Q: The target is a DUF2867 domain-containing protein from Pseudomonadota: MNPLDDILPRFDFRERHSIDISAPDGRIMQAVTAWRSENDPLVRAAIRLRELPARLLGHRRQRTLDLSDFTLLEQQGNSVLIYGLIGAFWQAGYGLCTVPSTDAFLAPRQDDVCKLALGFTIQPGPGRSHRLVTETRVFCVTDRARQRFMPYWYLIRPVSGLIRRRMLAAIRDQSETLRGP

The starting minibinder is: DDDEEDKVLVYFAFISAFRILRKFEAGEISPEAVEEFLDELEDLYEFIKNPDLRRLFMRRLRLMREALRRRRRR

Predicted complex (target, then binder):
Amino acid sequence: MNPLDDILPRFDFRERHSIDISAPDGRIMQAVTAWRSENDPLVRAAIRLRELPARLLGHRRQRTLDLSDFTLLEQQGNSVLIYGLIGAFWQAGYGLCTVPSTDAFLAPRQDDVCKLALGFTIQPGPGRSHRLVTETRVFCVTDRARQRFMPYWYLIRPVSGLIRRRMLAAIRDQSETLRGP
Amino acid sequence: DDDEEDKVLVYFAFISAFRILRKFEAGEISPEAVEEFLDELEDLYEFIKNPDLRRLFMRRLRLMREALRRRRRR
Repeated sequence: MNPLDDILPRFDFRERHSIDISAPDGRIMQAVTAWRSENDPLVRAAIRLRELPARLLGHRRQRTLDLSDFTLLEQQGNSVLIYGLIGAFWQAGYGLCTVPSTDAFLAPRQDDVCKLALGFTIQPGPGRSHRLVTETRVFCVTDRARQRFMPYWYLIRPVSGLIRRRMLAAIRDQSETLRGP
Repeated sequence: DDDEEDKVLVYFAFISAFRILRKFEAGEISPEAVEEFLDELEDLYEFIKNPDLRRLFMRRLRLMREALRRRRRR
């Protein structure tokens, strides 16, 4: 069963990527949690450019969006990590809502926002390797939110895919390069 | 493929520029803010490896700067 089915079984949009990694699952998940967008100059530049209009429009100053802005929703040993975010992601400043817990993420809403679940799962790979799968699900709470988010989703999909592929490659390289503690 | 990353970067640059120029034409941001955005956009150039795409990127950027200058001189 897909662990995201317990967190966000209904969704309007989905993105999935995977990579095979020759490293222990504990080291892989440690690398997932350590990943920072600012450590990849290309990803950092792309995100800075995306966020510049919000700064220029006089919105609150924001650091580059990263996993630390997400809420950890679920963790199953070294095999599953699920993060959550709620917001009006089509907006210049993302319109992020406070999500203090998994229960807050799961709670019903009626406002014009989307719920995003970002999952990392480890599966058996070829030979002795593991397959790291990342999946993003987006559920738009209202029809208006979906109508606003849909054009944005398709517009940014090539960039999102590039970022995800670079993220997975960095996690693989980190996991495979060093002997872990 | 080798050019896929470059194509995504050029794509991203053009859609980002289009969105900011629409805000400028609507009066939502100043010409100085557009120039700052174009400077940030130019930072992506260093990540583009394909020489044809690099030329395309710089030609488009130059045209946007020229269009901005003409509007500021009105």

A: Every structure and every effect on binding here is a computed prediction, not a measurement.

Q: If the binder carries p.Glu28Gln in the first trial, does its predicted binding get stronger?

A: No, it stays about the same. This binder loop residue only grazes target Leu57, with or without its charge. The starting design remains the running best.

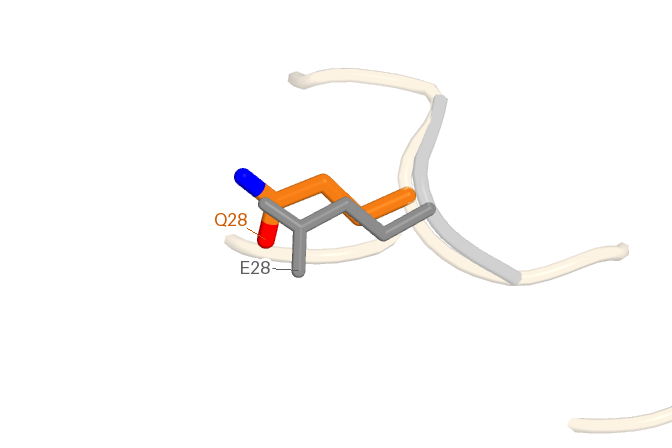
Close-up of p.Glu28Gln, old side chain gray and new orange, with no target residue (blue elsewhere) near enough to draw. These views use one predicted model apiece and draw its polar contacts as dashes; the description keeps to bonds found in a majority of the models.

Q: With p.Glu5Leu, p.Tyr11Phe and p.Glu40Thr, is the binder predicted to be stronger or weaker?

A: Far weaker. Beforehand, binder Glu5 in helix 1 and Glu40 in helix 2 form salt bridges with target Arg166 and Arg48, respectively, while binder Tyr11 hydrogen-bonds to the backbone of target Leu155. The variant cannot be placed reliably, and no single mutation can be blamed.

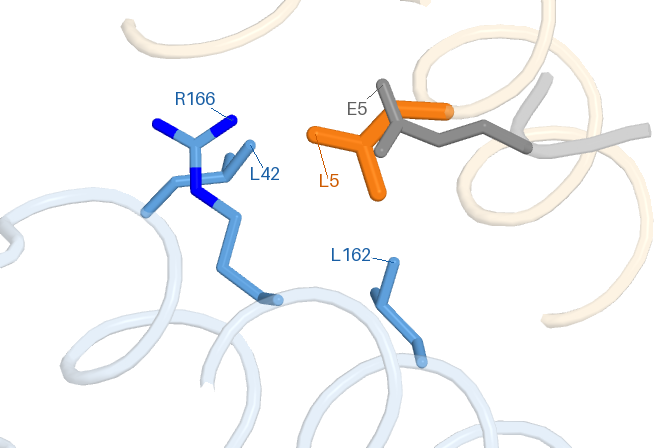
The p.Glu5Leu mutation beside target Leu42, Leu162 and Arg166.

Q: True or false: p.Asp52Tyr outperforms the running best in modelled binding.

A: False, the two roughly tie. Neither side chain at this site in binder helix 3 keeps a contact with the target.

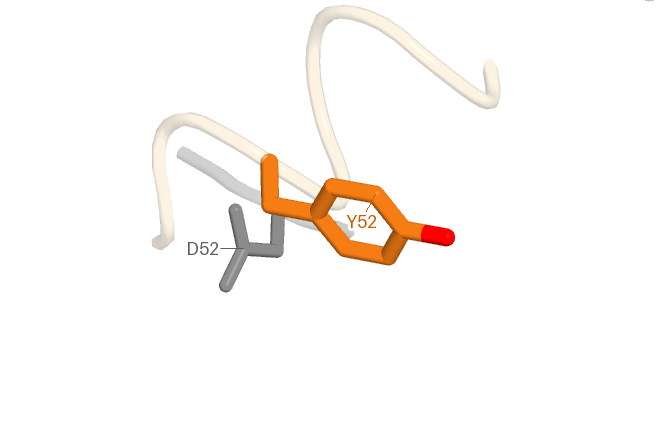
The p.Asp52Tyr mutation, with no target residue close enough to show.

Q: If the binder carries p.Ser16Thr, p.Glu32Asp and p.Phe47Leu, is binding expected to strengthen?

A: Yes, and this becomes the running best. In helix 1, binder Thr16 keeps serine's contact with target Leu49 and adds Pro53, perhaps through its extra methyl group. In helix 2, binder Leu47 holds target Pro41 but loses Leu42, and binder position 32 stays off the interface. The credit cannot be divided among them.

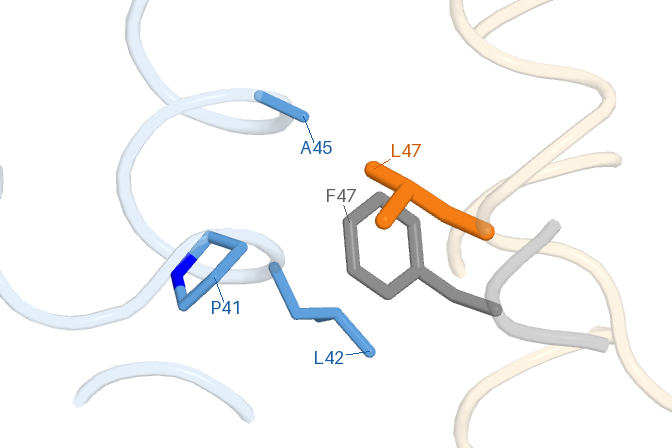
The p.Phe47Leu mutation beside target Pro41, Leu42 and Ala45.

Q: Does p.Glu5Lys make a stronger or weaker binder in the prediction?

A: Much weaker. Binder Glu5 lies against target Leu42 and Leu162 and pairs with Arg166; with lysine, no dependable bound arrangement emerges. Reversing the charge probably turns attraction to that arginine into repulsion.

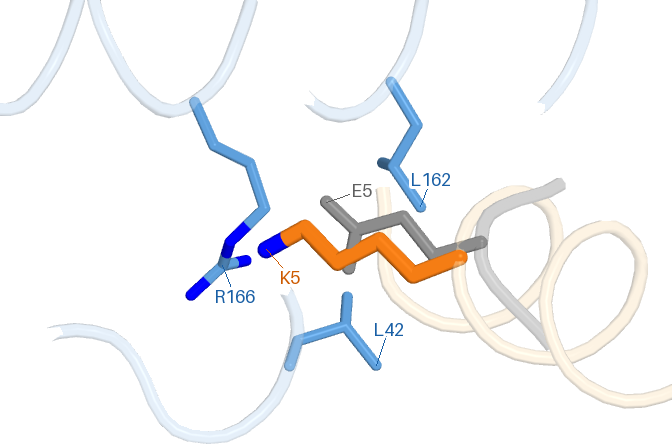
The p.Glu5Lys mutation beside target Leu42, Leu162 and Arg166.

Q: True or false: combining p.Ile15Phe, p.Glu36Asn and p.Glu40Tyr beats the running best in predicted binding.

A: False, it falls far short. Beforehand, binder Ile15 meets target Leu155, binder Glu36 meets target Leu56, and binder Glu40 bridges target Arg48 and Arg55. The variant's placement is uncertain. Added bulk and lost charge could both contribute.

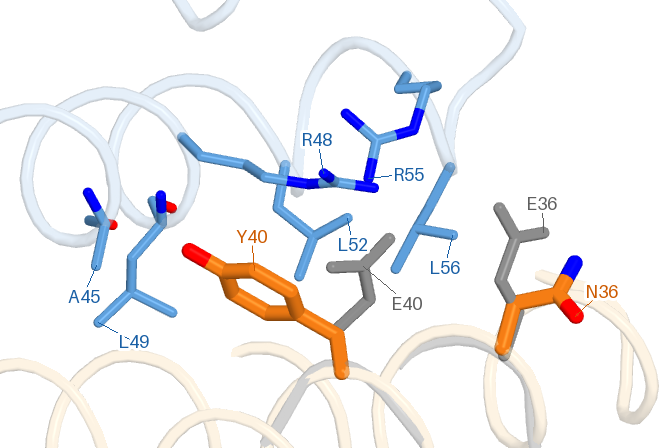
The p.Glu40Tyr and p.Glu36Asn mutations, overlaid on the earlier pose, with target Ala45, Arg48, Leu49, Leu52, Arg55 and Leu56.

Q: If the binder carries p.Arg19Glu, does computed binding get stronger?

A: Yes, and the mutation joins the running best. In helix 1, binder Arg19 has no lasting target contact, whereas glutamate rests on target Pro53. Binder Leu9 and Leu47 also pick up target Leu42, though some other helix 2 contacts lapse. A negative charge may suit this arginine-rich target helix, but no new salt bridge appears.

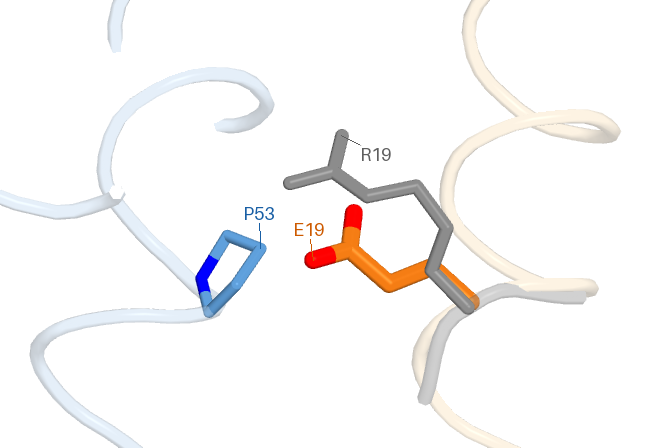
The p.Arg19Glu mutation beside target Pro53.

Q: With p.Phe12Leu, p.Thr16Ser and p.Glu28Ala, is the expected result a stronger or weaker binder?

A: Far weaker. Binder Phe12 in helix 1 sits among target Ala46, Leu49, Arg50 and Val159, and leucine no longer reaches Arg50. Contacts at binder positions 16 and 28 are unchanged. The aromatic ring may fill this site better, though the trial does not isolate it.

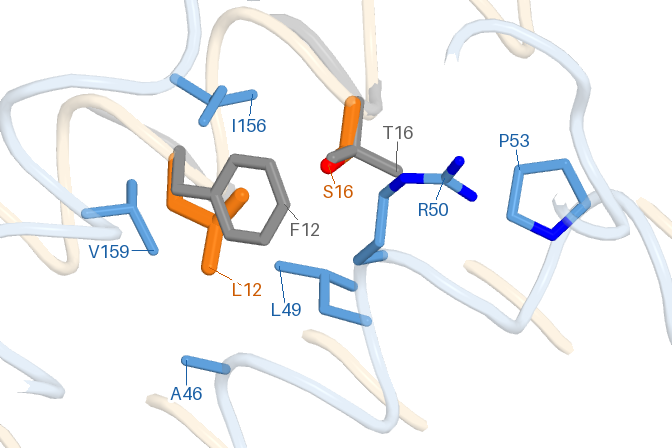
The p.Phe12Leu and p.Thr16Ser mutations with target Ala46, Leu49, Arg50, Pro53, Ile156 and Val159.

Q: True or false: a variant with p.Glu4Ile, p.Ala13Ser and p.Ile20Leu is predicted to bind better than the running best.

A: False, it does much worse. Binder position 20 shifts from target Pro53 to Leu56, binder Glu19 also leaves that proline, and binder Leu9 and Leu47 lose target Leu42. Binder positions 4 and 13 are marginal before and after. Disturbed packing along helix 1 is plausible, but which mutation causes it is unclear.

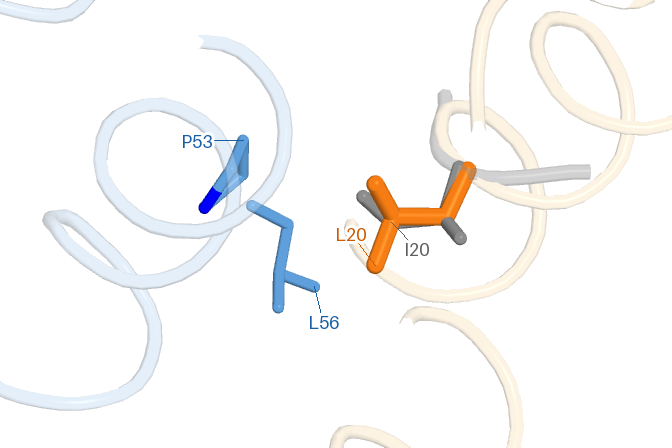
The p.Ile20Leu mutation beside target Pro53 and Leu56.

Q: If the binder carries p.Glu40Asp, does modelled binding strengthen?

A: No, it weakens sharply. Binder Asp40 keeps the salt bridges to target Arg48 and Arg55 but loses glutamate's contact with Leu52. Binder Leu9 and Leu47 also lose target Leu42. Aspartate is one methylene shorter, which suggests that nonpolar packing matters here and charge alone is insufficient.

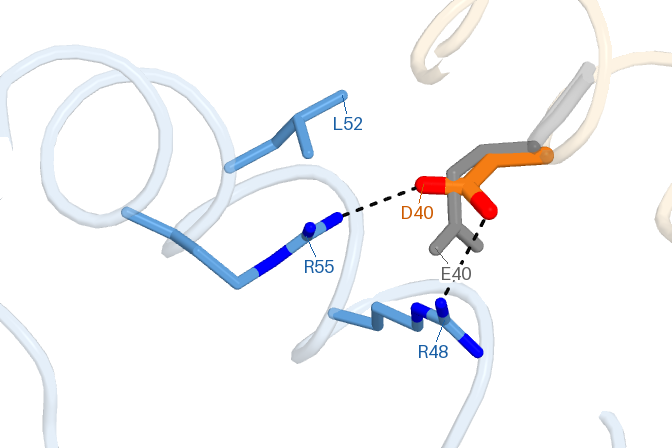
The p.Glu40Asp mutation beside target Arg48, Leu52 and Arg55.

Q: Do p.Leu9Ala, p.Phe12Gln and p.Glu40Phe together give stronger or weaker predicted binding?

A: Far weaker. No reliable complex emerges, so the new contacts are unknown. The mutations shorten binder Leu9 beside target Leu42, put a polar group where binder Phe12 meets target Leu49 and Val159, and remove the charge facing target Arg48 and Arg55. Any of these could hurt.

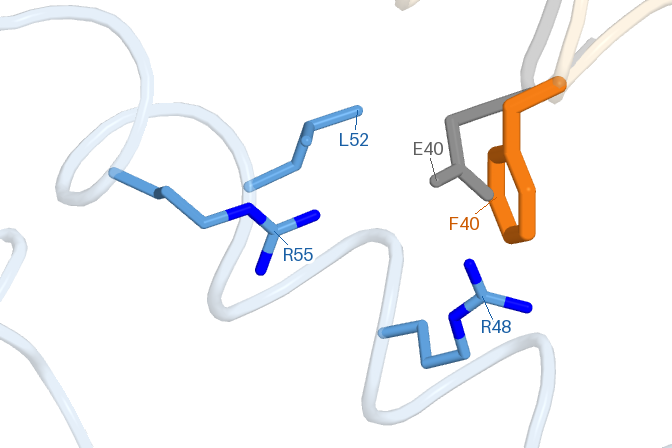
The p.Glu40Phe mutation, overlaid on the earlier pose, with target Arg48, Leu52 and Arg55.

Q: True or false: combining p.Asp1Asn, p.Ile15Leu and p.Lys23Leu outperforms the running best in computed binding.

A: True, and all three carry forward. Binder position 1 stays clear of the target, while positions 15 and 23 still meet target Leu155 and Leu57, respectively. Binder Ile29 gains target Leu56, and binder Leu44 regains target Leu49. Leucine may suit the nonpolar target Leu57 better than lysine does, but its own contribution is unknown.

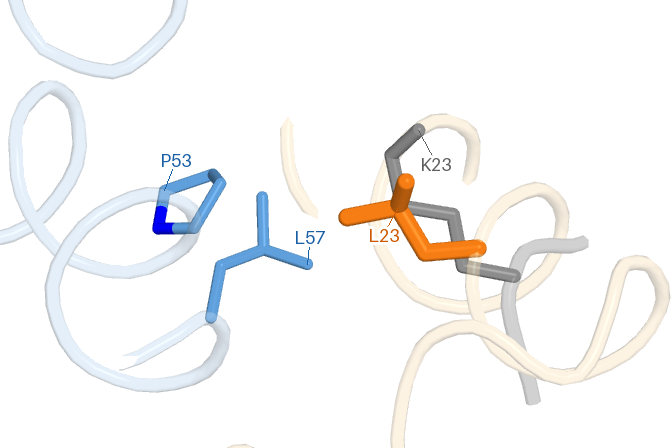
The p.Lys23Leu mutation beside target Pro53 and Leu57.

Q: If the binder carries p.Glu5Leu, p.Glu36Tyr and p.Glu40Arg, does predicted binding get stronger?

A: No, it weakens greatly. These binder glutamates pair with target Arg166, Arg55 and Arg48, and without them the binder has no convincing placement. Removing the acids and adding a positive charge probably spoils the match to those arginines.

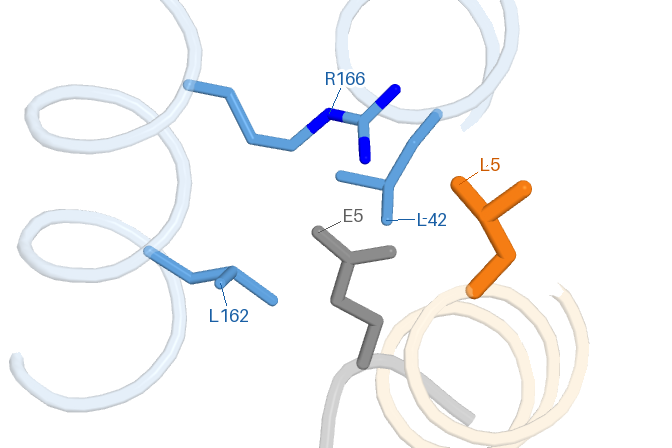
The p.Glu5Leu mutation with target Leu42, Leu162 and Arg166.

Q: With p.Val8Ile, is the binder expected to be stronger or weaker?

A: Neither; it is comparable, and the running best keeps valine. Both side chains at this helix 1 site touch target Pro158, Val159 and Leu162, so the extra carbon seems to fit without helping.

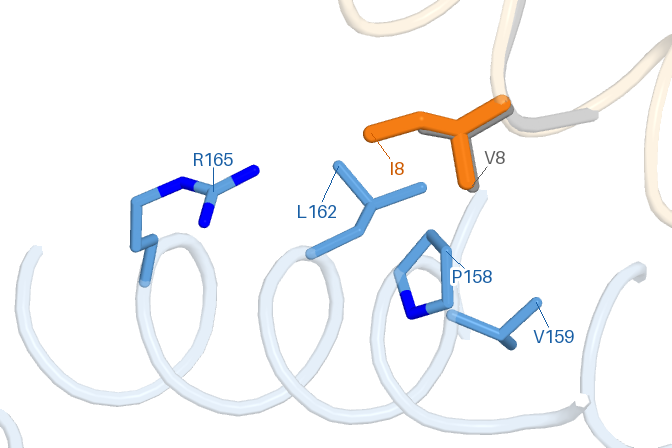
The p.Val8Ile mutation beside target Pro158, Val159, Leu162 and Arg165.

Q: True or false: a variant with p.Glu5Met, p.Leu15Phe and p.Glu40Leu beats the running best in modelled binding.

A: False, it trails by a wide margin. It removes the charges that pair with target Arg166, Arg48 and Arg55 and enlarges the side chain facing target Leu155. Its bound position is unresolved, so lost salt bridges are only a likely contributor.

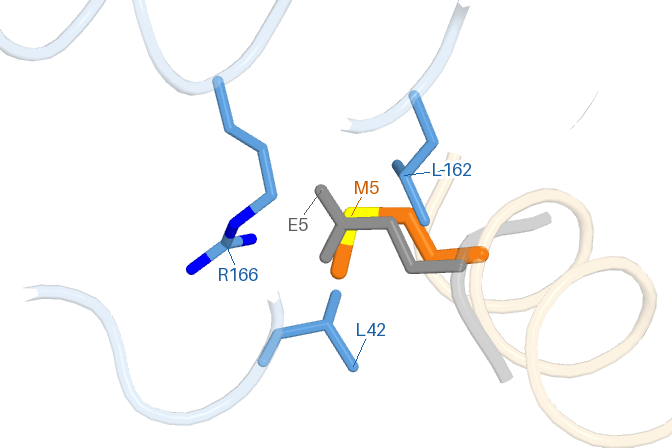
The p.Glu5Met mutation beside target Leu42, Leu162 and Arg166.

Q: If the binder carries p.Val8Ile, p.Ile20Val and p.Glu40Val, does predicted binding strengthen?

A: No, it stays about the same, and the running best stands. Binder Val40 gives up the salt bridges but lies against target Arg48 and Leu52. Binder position 8 keeps its partners, and position 20 moves from target Pro53 to Leu56. The retained packing, plus a new salt bridge between binder Glu4 and target Arg165, may offset the lost charge.

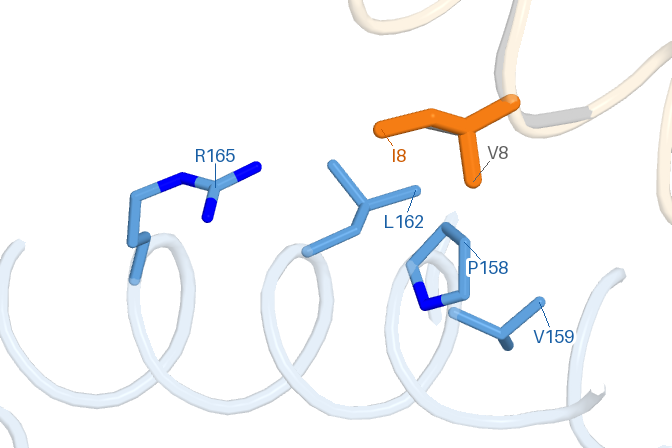
The p.Val8Ile mutation with target Pro158, Val159, Leu162 and Arg165.

Q: Which design is best overall?

A: The one carrying p.Asp1Asn, p.Ile15Leu, p.Ser16Thr, p.Arg19Glu, p.Lys23Leu, p.Glu32Asp and p.Phe47Leu. It is predicted to bind far better than the start, with a confidently modelled interface: NDDEEDKVLVYFAFLTAFEILRLFEAGEISPDAVEEFLDELEDLYELIKNPDLRRLFMRRLRLMREALRRRRRR

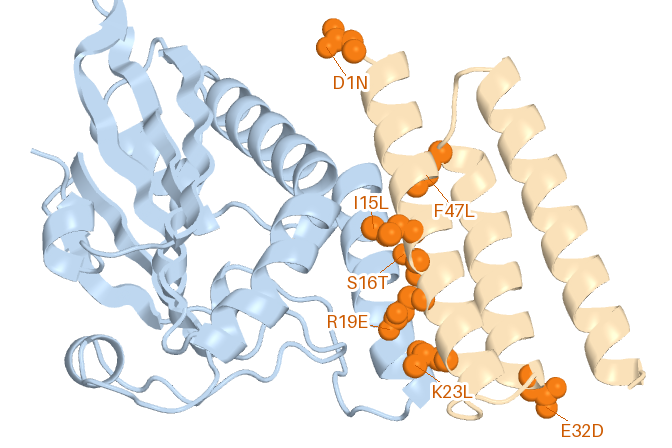
The final complex, target pale blue and binder pale orange, with side chains that differ from the start as orange spheres.

Q: What does this target want from a binder?

A: The predictions favor a nonpolar face on helices 1 and 2, edged with acids that meet the target's arginines. Binder Val8, Tyr11 and Leu15 cover the target patch from Leu155 to Leu162, and aromatic binder Phe12 spans target Leu49 and Val159. Binder Thr16, Glu19 and Ile20 gather around target Pro53, with binder Leu23 on target Leu57.

They favor glutamate at binder position 5, facing target Arg166, and glutamate over arginine at binder position 19. Binder position 40 appears to need contact with target Leu52: glutamate supplies it along with salt bridges, and valine is tolerated in one combination.

They disfavor lysine at binder position 5, aspartate at 40, and combinations that replace binder Phe12 or strip several interface glutamates. Lone mutations at the peripheral binder positions 28 and 52 bring no predicted gain.